# Fitting a nanobody to a charged site on a mitomycin resistance protein

How does a binder grip a surface where acidic and basic side chains mingle with hydrophobic ones? Water already solvates the charges well, so a partner that covers them must compensate for displacing it. This is the problem posed by a site spanning loops and helices on a bacterial mitomycin resistance protein.

The target sequence is: MKTPDRKTVSQLEQLPNIGPAMGKDLRLLDIHHPRQLIGKDPFTLYSELCTLTKTRHDPCVIDVFMSVIHFMEGGEARPWWTFTDERKKRTGN

The binder starts as this nanobody: QLQLVESGGGLVQAGGSMRLSCAASRNVIILIWGWHRQAPGKQRELVAKIFDTTTSYADSVKGRFTISRDNTKNTVYLQMNSLKVEDTAVYYCAALIDDTLDKYWGQGTQVTVSS

A model of the two together, with the target as the first chain:
Amino acid sequence: MKTPDRKTVSQLEQLPNIGPAMGKDLRLLDIHHPRQLIGKDPFTLYSELCTLTKTRHDPCVIDVFMSVIHFMEGGEARPWWTFTDERKKRTGN
Amino acid sequence: QLQLVESGGGLVQAGGSMRLSCAASRNVIILIWGWHRQAPGKQRELVAKIFDTTTSYADSVKGRFTISRDNTKNTVYLQMNSLKVEDTAVYYCAALIDDTLDKYWGQGTQVTVSS
Repeated sequence: MKTPDRKTVSQLEQLPNIGPAMGKDLRLLDIHHPRQLIGKDPFTLYSELCTLTKTRHDPCVIDVFMSVIHFMEGGEARPWWTFTDERKKRTGN
Repeated sequence: QLQLVESGGGLVQAGGSMRLSCAASRNVIILIWGWHRQAPGKQRELVAKIFDTTTSYADSVKGRFTISRDNTKNTVYLQMNSLKVEDTAVYYCAALIDDTLDKYWGQGTQVTVSS
């Protein structure tokens, strides 16, 4: 897992847990720079992505969004699966 | 150089209320204020955050805790109502600075809820 410097990242794929596919998805959401993630709600991003792509994405996508928003808001870079328990508490699933 | 100073903690009976305050030592633009807590033997968890006027809360405190900010005083507050023994923890304020994205933490203030 990448451990970038939050203060210097300038491209989405430099973020933890973000590869080319997730980078493409974020750009569909009109997110082109890591700083744009600050203040975003991961569940809203997931819902918008599903709507834009007309696809029900794997719930782990929510965990990835949680991880990069956490990171950009001052948290440590962590593997996305460490957010799964928090997601299930908030969704009941 | 920026320091965050928490105040307002202490001992309170279950069902009671308490207000925490956290002030920044100089006038900077803070993008996100947050309150976190850490109970003995547990991981630190986010309790509440405020970005501009948008607030977010942990499920365990929704409806009981309210985060607010006063930009003229560079201060964030956490109003805690209907306190439970499970709320016992050291509470930390955090601030993410707008232009630098530097993250600052306070030293923590103990909140103890007795039954």

All structures here are computed, as is every verdict on whether an edit helps, hurts or leaves binding alone. Residues are numbered sequentially along each chain, without an antibody numbering scheme. Each design is built on the best one so far, called the template, and compared with it.

## 1. L96I

In the binder's CDR3 loop, L96 rests against target E73. Does it matter if L96I moves the side chain's branch closer to the backbone?

Predicted affinity is far lower, and the edit is dropped. No reliable bound arrangement emerges, so there are no new contacts to explain why.

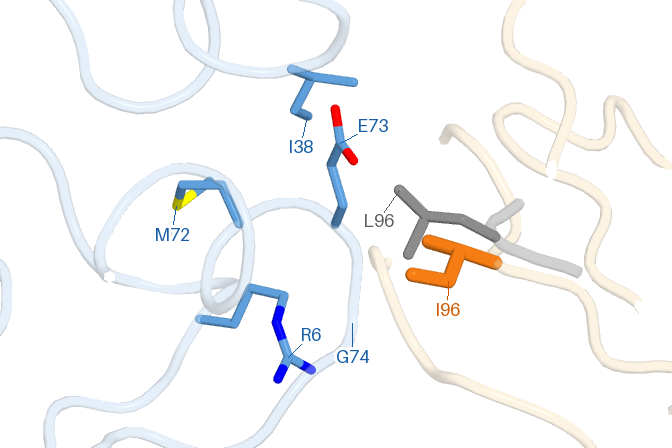
L96I is shown near target I38 and E73, with the old side chain gray, the new one orange and target residues blue. Only one of the repeated predictions is pictured each time, with dashes for its possible hydrogen bonds; a bond that most other predictions lack is treated as absent in the text.

## 2. F51M+L101K

Binder F51, in CDR2, covers target I38 and G39, while L101, in CDR3, touches target R35 and I38 and makes a backbone hydrogen bond to R6. What follows from F51M+L101K?

The pair is predicted to impair binding severely. The model cannot place this binder with confidence. Lysine may be unwelcome among the target's arginines, but neither edit can be blamed alone.

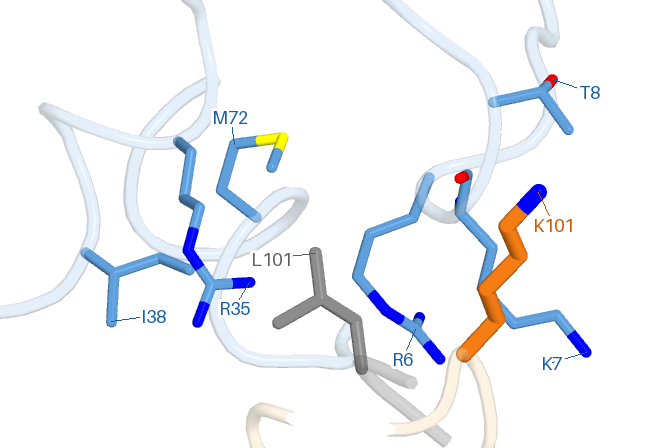
L101K is laid onto the template's pose near target R6, R35 and I38.

## 3. T100Y

Binder T100, in CDR3, only grazes target K7. What does the much larger side chain of T100Y do?

It is predicted to diminish binding. Tyrosine still hardly reaches K7. Elsewhere, binder L101 gains contact with target R6, but binder K103 loses its hydrogen bond to the backbone of target E73, which may be the cost.

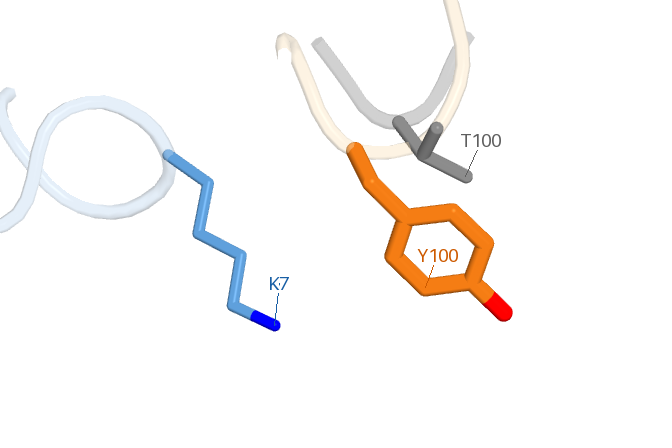
T100Y is shown beside target K7.

## 4. L101I

Binder L101 lies against target R35 and I38, with a backbone hydrogen bond to R6. How does its isomer fare in L101I?

This design is predicted to bind more weakly. Isoleucine keeps the hydrogen bond and the R35 contact, but leans on R6 in place of I38. Its shape perhaps suits this spot less well.

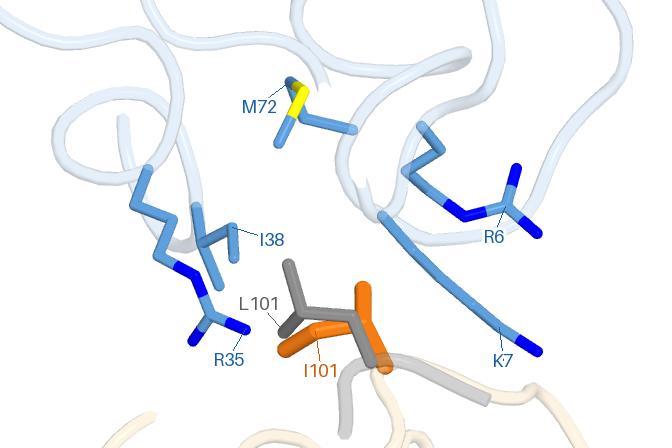
L101I is shown among target R6, R35 and I38.

## 5. I32L

In CDR1, binder I32 contacts target I38 and E73. What happens with the opposite isomer swap, I32L?

Predicted affinity is higher, and this design becomes the template. L32 keeps only E73, and binder L101 also leaves I38. However, binder K49 gains contacts with target G39 and E73, plus a hydrogen bond to the K40 backbone. Leucine probably helps indirectly, by letting K49 settle in.

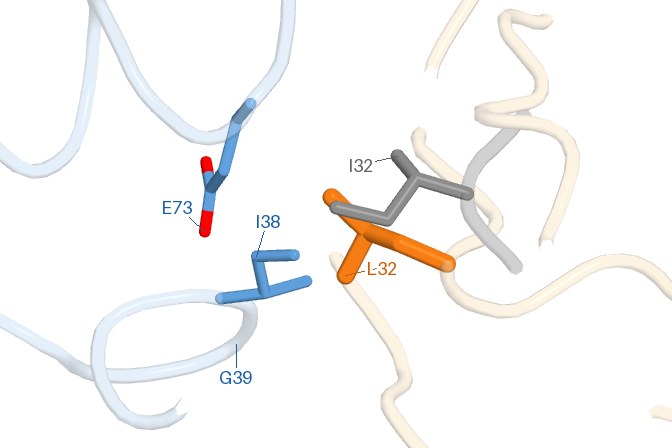
I32L is shown with target I38, G39 and E73.

## 6. L101E+D102F

Binder L101 now touches target R6 and hydrogen-bonds to it through the backbone, while binder D102 forms a salt bridge with target K7. What comes of reversing the order of hydrophobe and acid with L101E+D102F?

The pair is predicted to be tolerated, without gain, so the template stays. In a shifted pose, F102 meets target G75 and E76, and binder L96, D98 and T100 engage target R6. These gains may offset the lost salt bridge and E101's closeness to the like-charged target D5.

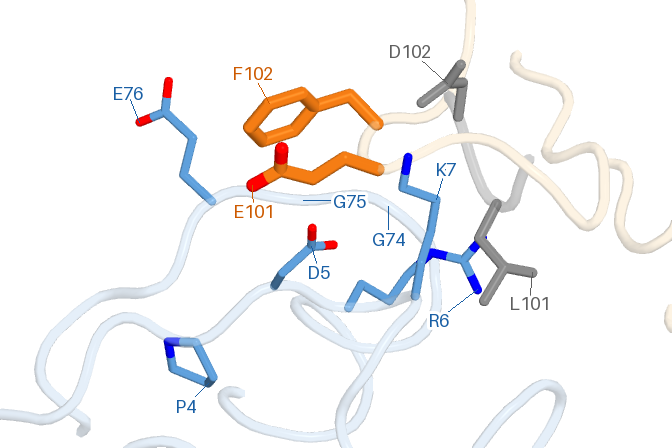
L101E+D102F is shown near target D5, K7, G75 and E76, with the old binder laid onto the new pose.

## 7. L31F+L32K

In CDR1, binder L31 brushes target R35 and I38, and its neighbor L32 sits against target E73. How does L31F+L32K, adding a ring and a positive charge, turn out?

It is predicted to be highly damaging. No dependable pose is found, leaving the cause unresolved. Putting a lysine near a glutamate evidently guarantees nothing.

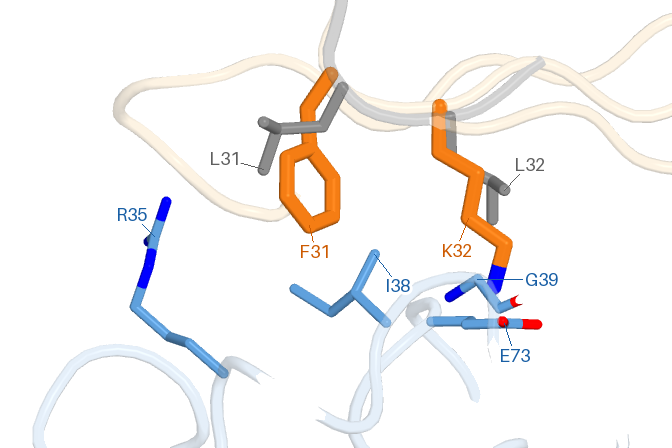
L31F+L32K is laid onto the template's pose near target R35, I38 and E73.

## 8. S56L

Binder S56, in CDR2, hydrogen-bonds to target D41. What if S56L replaces its hydroxyl with hydrocarbon?

Predicted affinity is essentially unchanged, and serine stays. Leucine rests on D41, binder L32 regains target I38, and binder L101 loses its packing against target R6. The exchanges seem to balance.

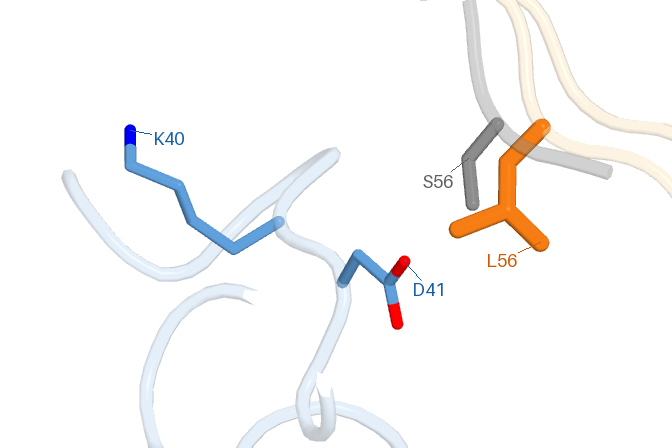
S56L is shown beside target K40 and D41.

## 9. L101Q

Binder L101 meets target R6 through packing and a backbone hydrogen bond. How does a polar amide, L101Q, compare?

The edit is predicted to impair binding. Glutamine retains the backbone bond and adds a hydrogen bond to target R35, but no longer lies against R6. The new bond may not repay the cost of stripping water from the amide.

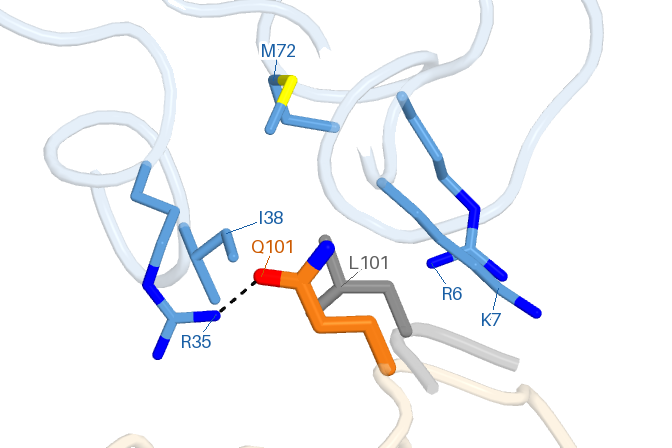
L101Q is shown among target R6, R35 and I38.

## 10. L96I

With I32L in place, binder L96 touches both target I38 and E73. What does L96I do in this setting?

Here it is predicted to boost binding, and it joins the template. I96 keeps only E73, while binder L32 reaches target I38, framework D59 meets target R90, and binder D98 gains a backbone hydrogen bond to target R35. Some packing on target R6 and G74 is lost.

Only I32L separates this design from design 1, so the two positions appear coupled, plausibly because both fit around I38 and E73.

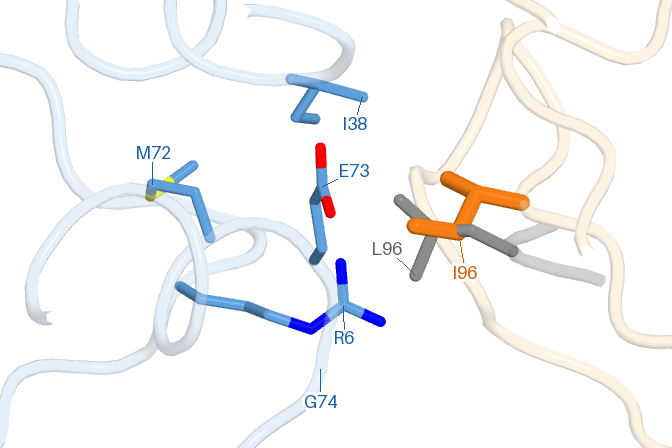
L96I is shown with target I38, M72 and E73.

## 11. K103L

Binder K103, in CDR3, donates a hydrogen bond to the backbone of target E73. What is the effect of the uncharged K103L?

Predicted binding holds about level, and the edit is not kept. Leucine loses the bond and only skims target R6, E73 and G74, suggesting that this bond is dispensable.

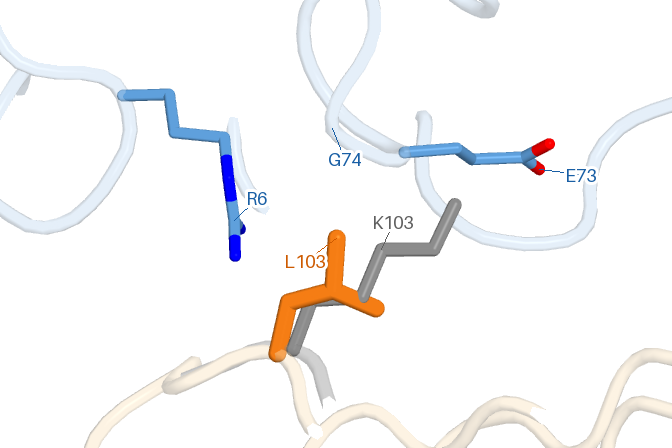
K103L is shown near target R6, E73 and G74.

## 12. F51L+I97L

Binder F51 lies over target I38 and G39, whereas I97, in CDR3, has no lasting target contact. Where does F51L+I97L lead?

The pair is predicted to be advantageous, and both edits enter the template. L51 keeps both contacts, L97 still makes none, and binder S56 regains its hydrogen bond to target D41. A smaller residue at 51 may seat CDR2 better, though the two edits' contributions cannot be separated.

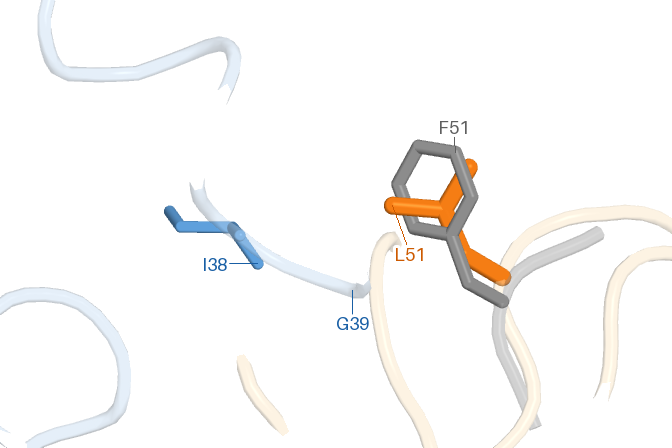
F51L is shown against target I38 and G39.

## 13. D98E

Binder D98, in CDR3, holds target R35 by a salt bridge and a backbone hydrogen bond. Does lengthening the acid with D98E change anything?

The edit is predicted to be neutral, so aspartate remains. Glutamate keeps the backbone bond without the salt bridge, which implies that the charge pair adds little.

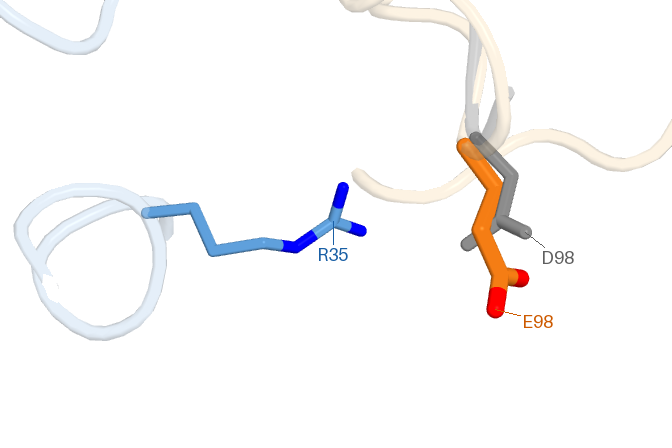
D98E is shown beside target R35.

## 14. S56T

Binder S56 offers its hydroxyl to target D41. What happens when S56T adds a methyl group?

Predicted affinity is about the same, and the template stands. Threonine trades the hydrogen bond for packing against D41, as leucine did, so either kind of contact seems to serve.

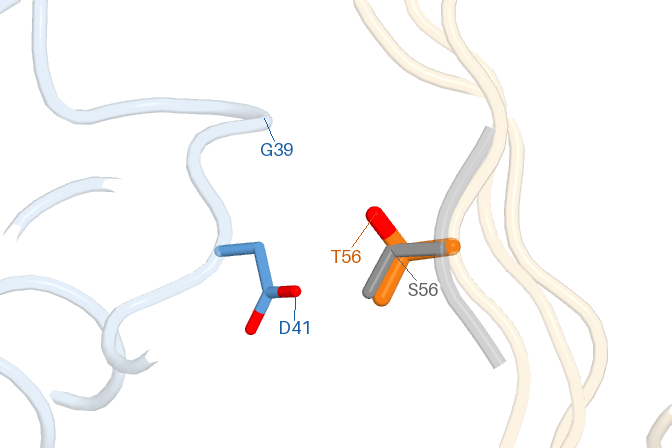
S56T is shown with target G39 and D41.

## 15. K103S

Binder K103 still hydrogen-bonds to the backbone of target E73. How does the short, polar replacement K103S perform?

This design is predicted to bind more weakly. Serine loses the bond and makes only glancing contact with target R6. Since leucine lost the same bond harmlessly, side-chain size is the likelier explanation.

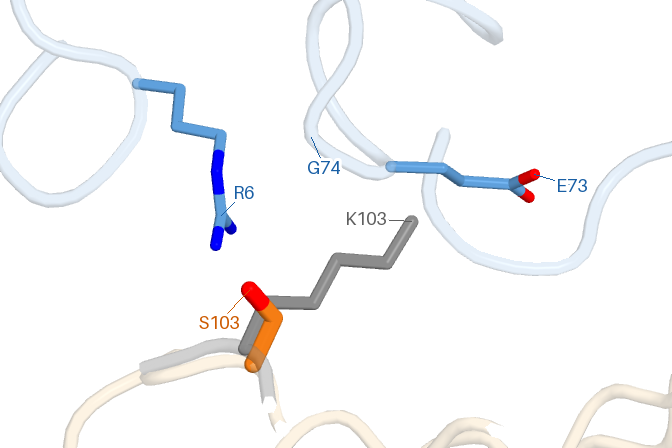
K103S is shown near target R6, E73 and G74.

## 16. I96L

Binder I96 presses on target E73. With F51L+I97L now present, what does restoring leucine through I96L do?

The reversal is predicted to diminish binding. Leucine contacts target I38 instead of E73, supporting the idea that isoleucine fits better when the binder carries L32.

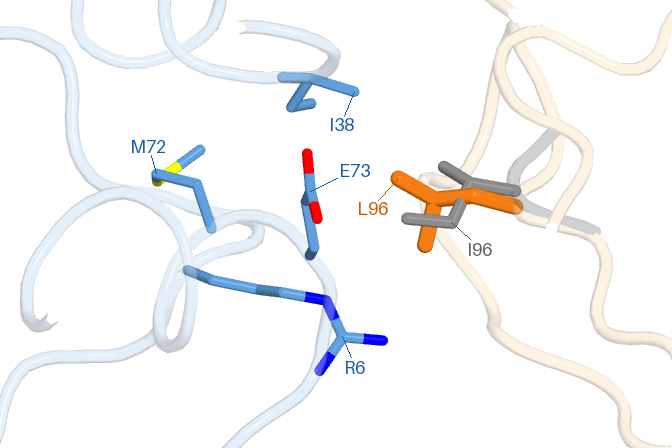
I96L is shown with target I38, M72 and E73.

## 17. K49N

Binder K49, in CDR2, touches target G39 and E73, forms a salt bridge with E73 and hydrogen-bonds to the K40 backbone. What results from a neutral amide, K49N?

Predicted affinity is lower. Asparagine scarcely reaches E73, and binder L51, S56 and D59 lose contacts with target I38, D41 and R90, respectively. Lysine's reach and charge probably steady this whole side of the interface.

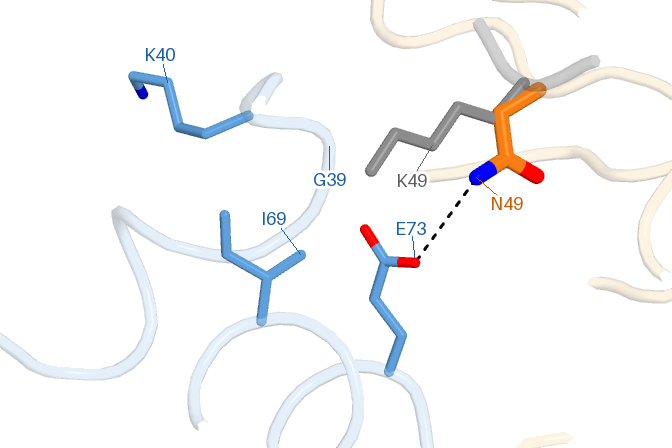
K49N is shown among target G39, K40 and E73.

## 18. I96F

Binder I96 meets target E73 with a compact, branched side chain. How does an aromatic ring, I96F, compare?

It is predicted to impair binding greatly. Phenylalanine still touches E73, so the contacts do not explain the drop, although the ring may be too bulky.

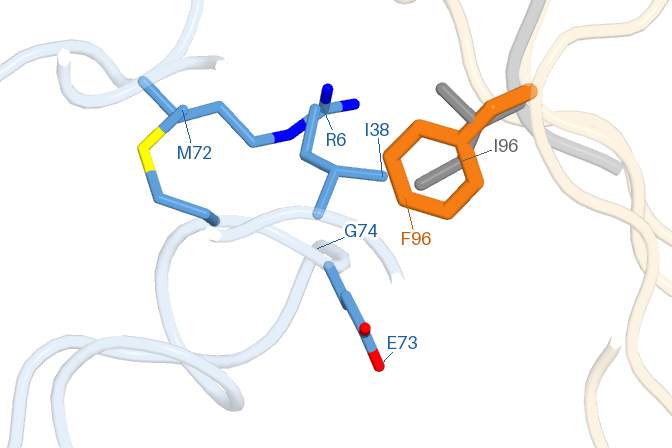
I96F is shown near target I38, M72 and E73.

## 19. K49H

Binder K49 links target E73 to the K40 backbone while lying against G39. What does histidine make of this spot in K49H?

This design is predicted to bind far more weakly. Histidine retains only G39, binder L51 loses target I38 and G39, and binder S56 releases target D41. Shorter and mostly uncharged, histidine presumably cannot reproduce lysine's link.

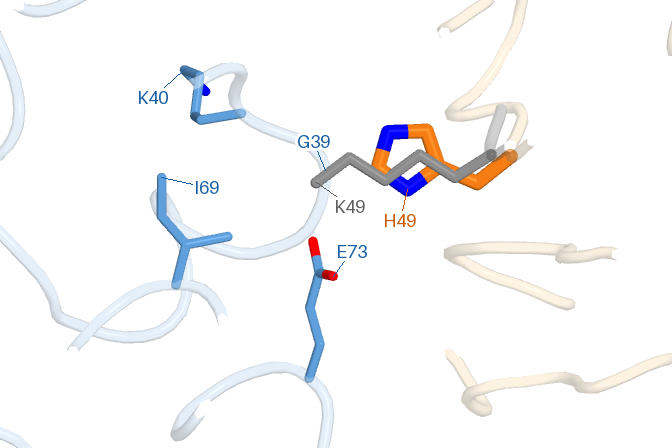
K49H is shown among target G39, K40 and E73.

## What this target wants

The best design overall is design 12, carrying I32L+F51L+L96I+I97L. Its interface is modelled with confidence, and its predicted affinity is far higher than the starting nanobody's.

Its sequence is: QLQLVESGGGLVQAGGSMRLSCAASRNVIILLWGWHRQAPGKQRELVAKILDTTTSYADSVKGRFTISRDNTKNTVYLQMNSLKVEDTAVYYCAAILDDTLDKYWGQGTQVTVSS

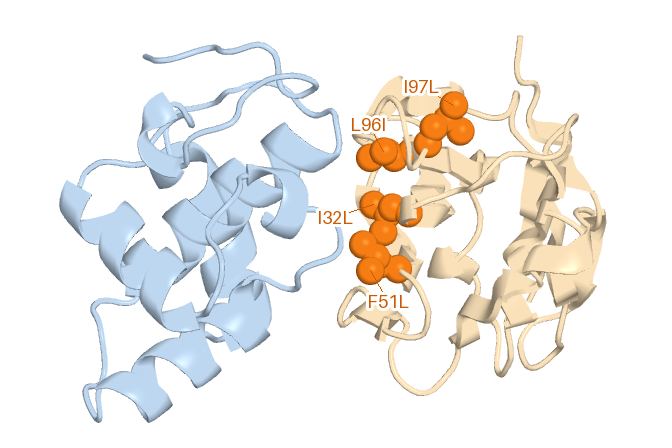
The final complex is shown with the target pale blue, the binder pale orange and side chains that differ from the start as orange spheres.

The predictions favor a lysine at binder position 49, joining target E73 to the K40 backbone, accompanied by medium-sized aliphatic side chains. Binder L31, L32, L51 and I96 together cover target I38, G39 and E73. Their exact shapes matter: I96 is favored alongside L32 but not I32, and L51 is supported only in combination with L97.

Around this center, the predictions favor leucine at binder position 101, by target R6, K7 and I38, and a sizable side chain such as lysine or leucine at 103. Binder D59, D98 and D102 pair with target R90, R35 and K7, respectively, although the R35 salt bridge appears expendable. Binder position 56 accepts serine, threonine or leucine.

The predictions argue against asparagine or histidine at 49, phenylalanine at 96, tyrosine at 100, isoleucine or glutamine at 101, serine at 103, and the pairs F51M+L101K and L31F+L32K. They favor keeping the central lysine and fine-tuning the hydrophobic shapes around it.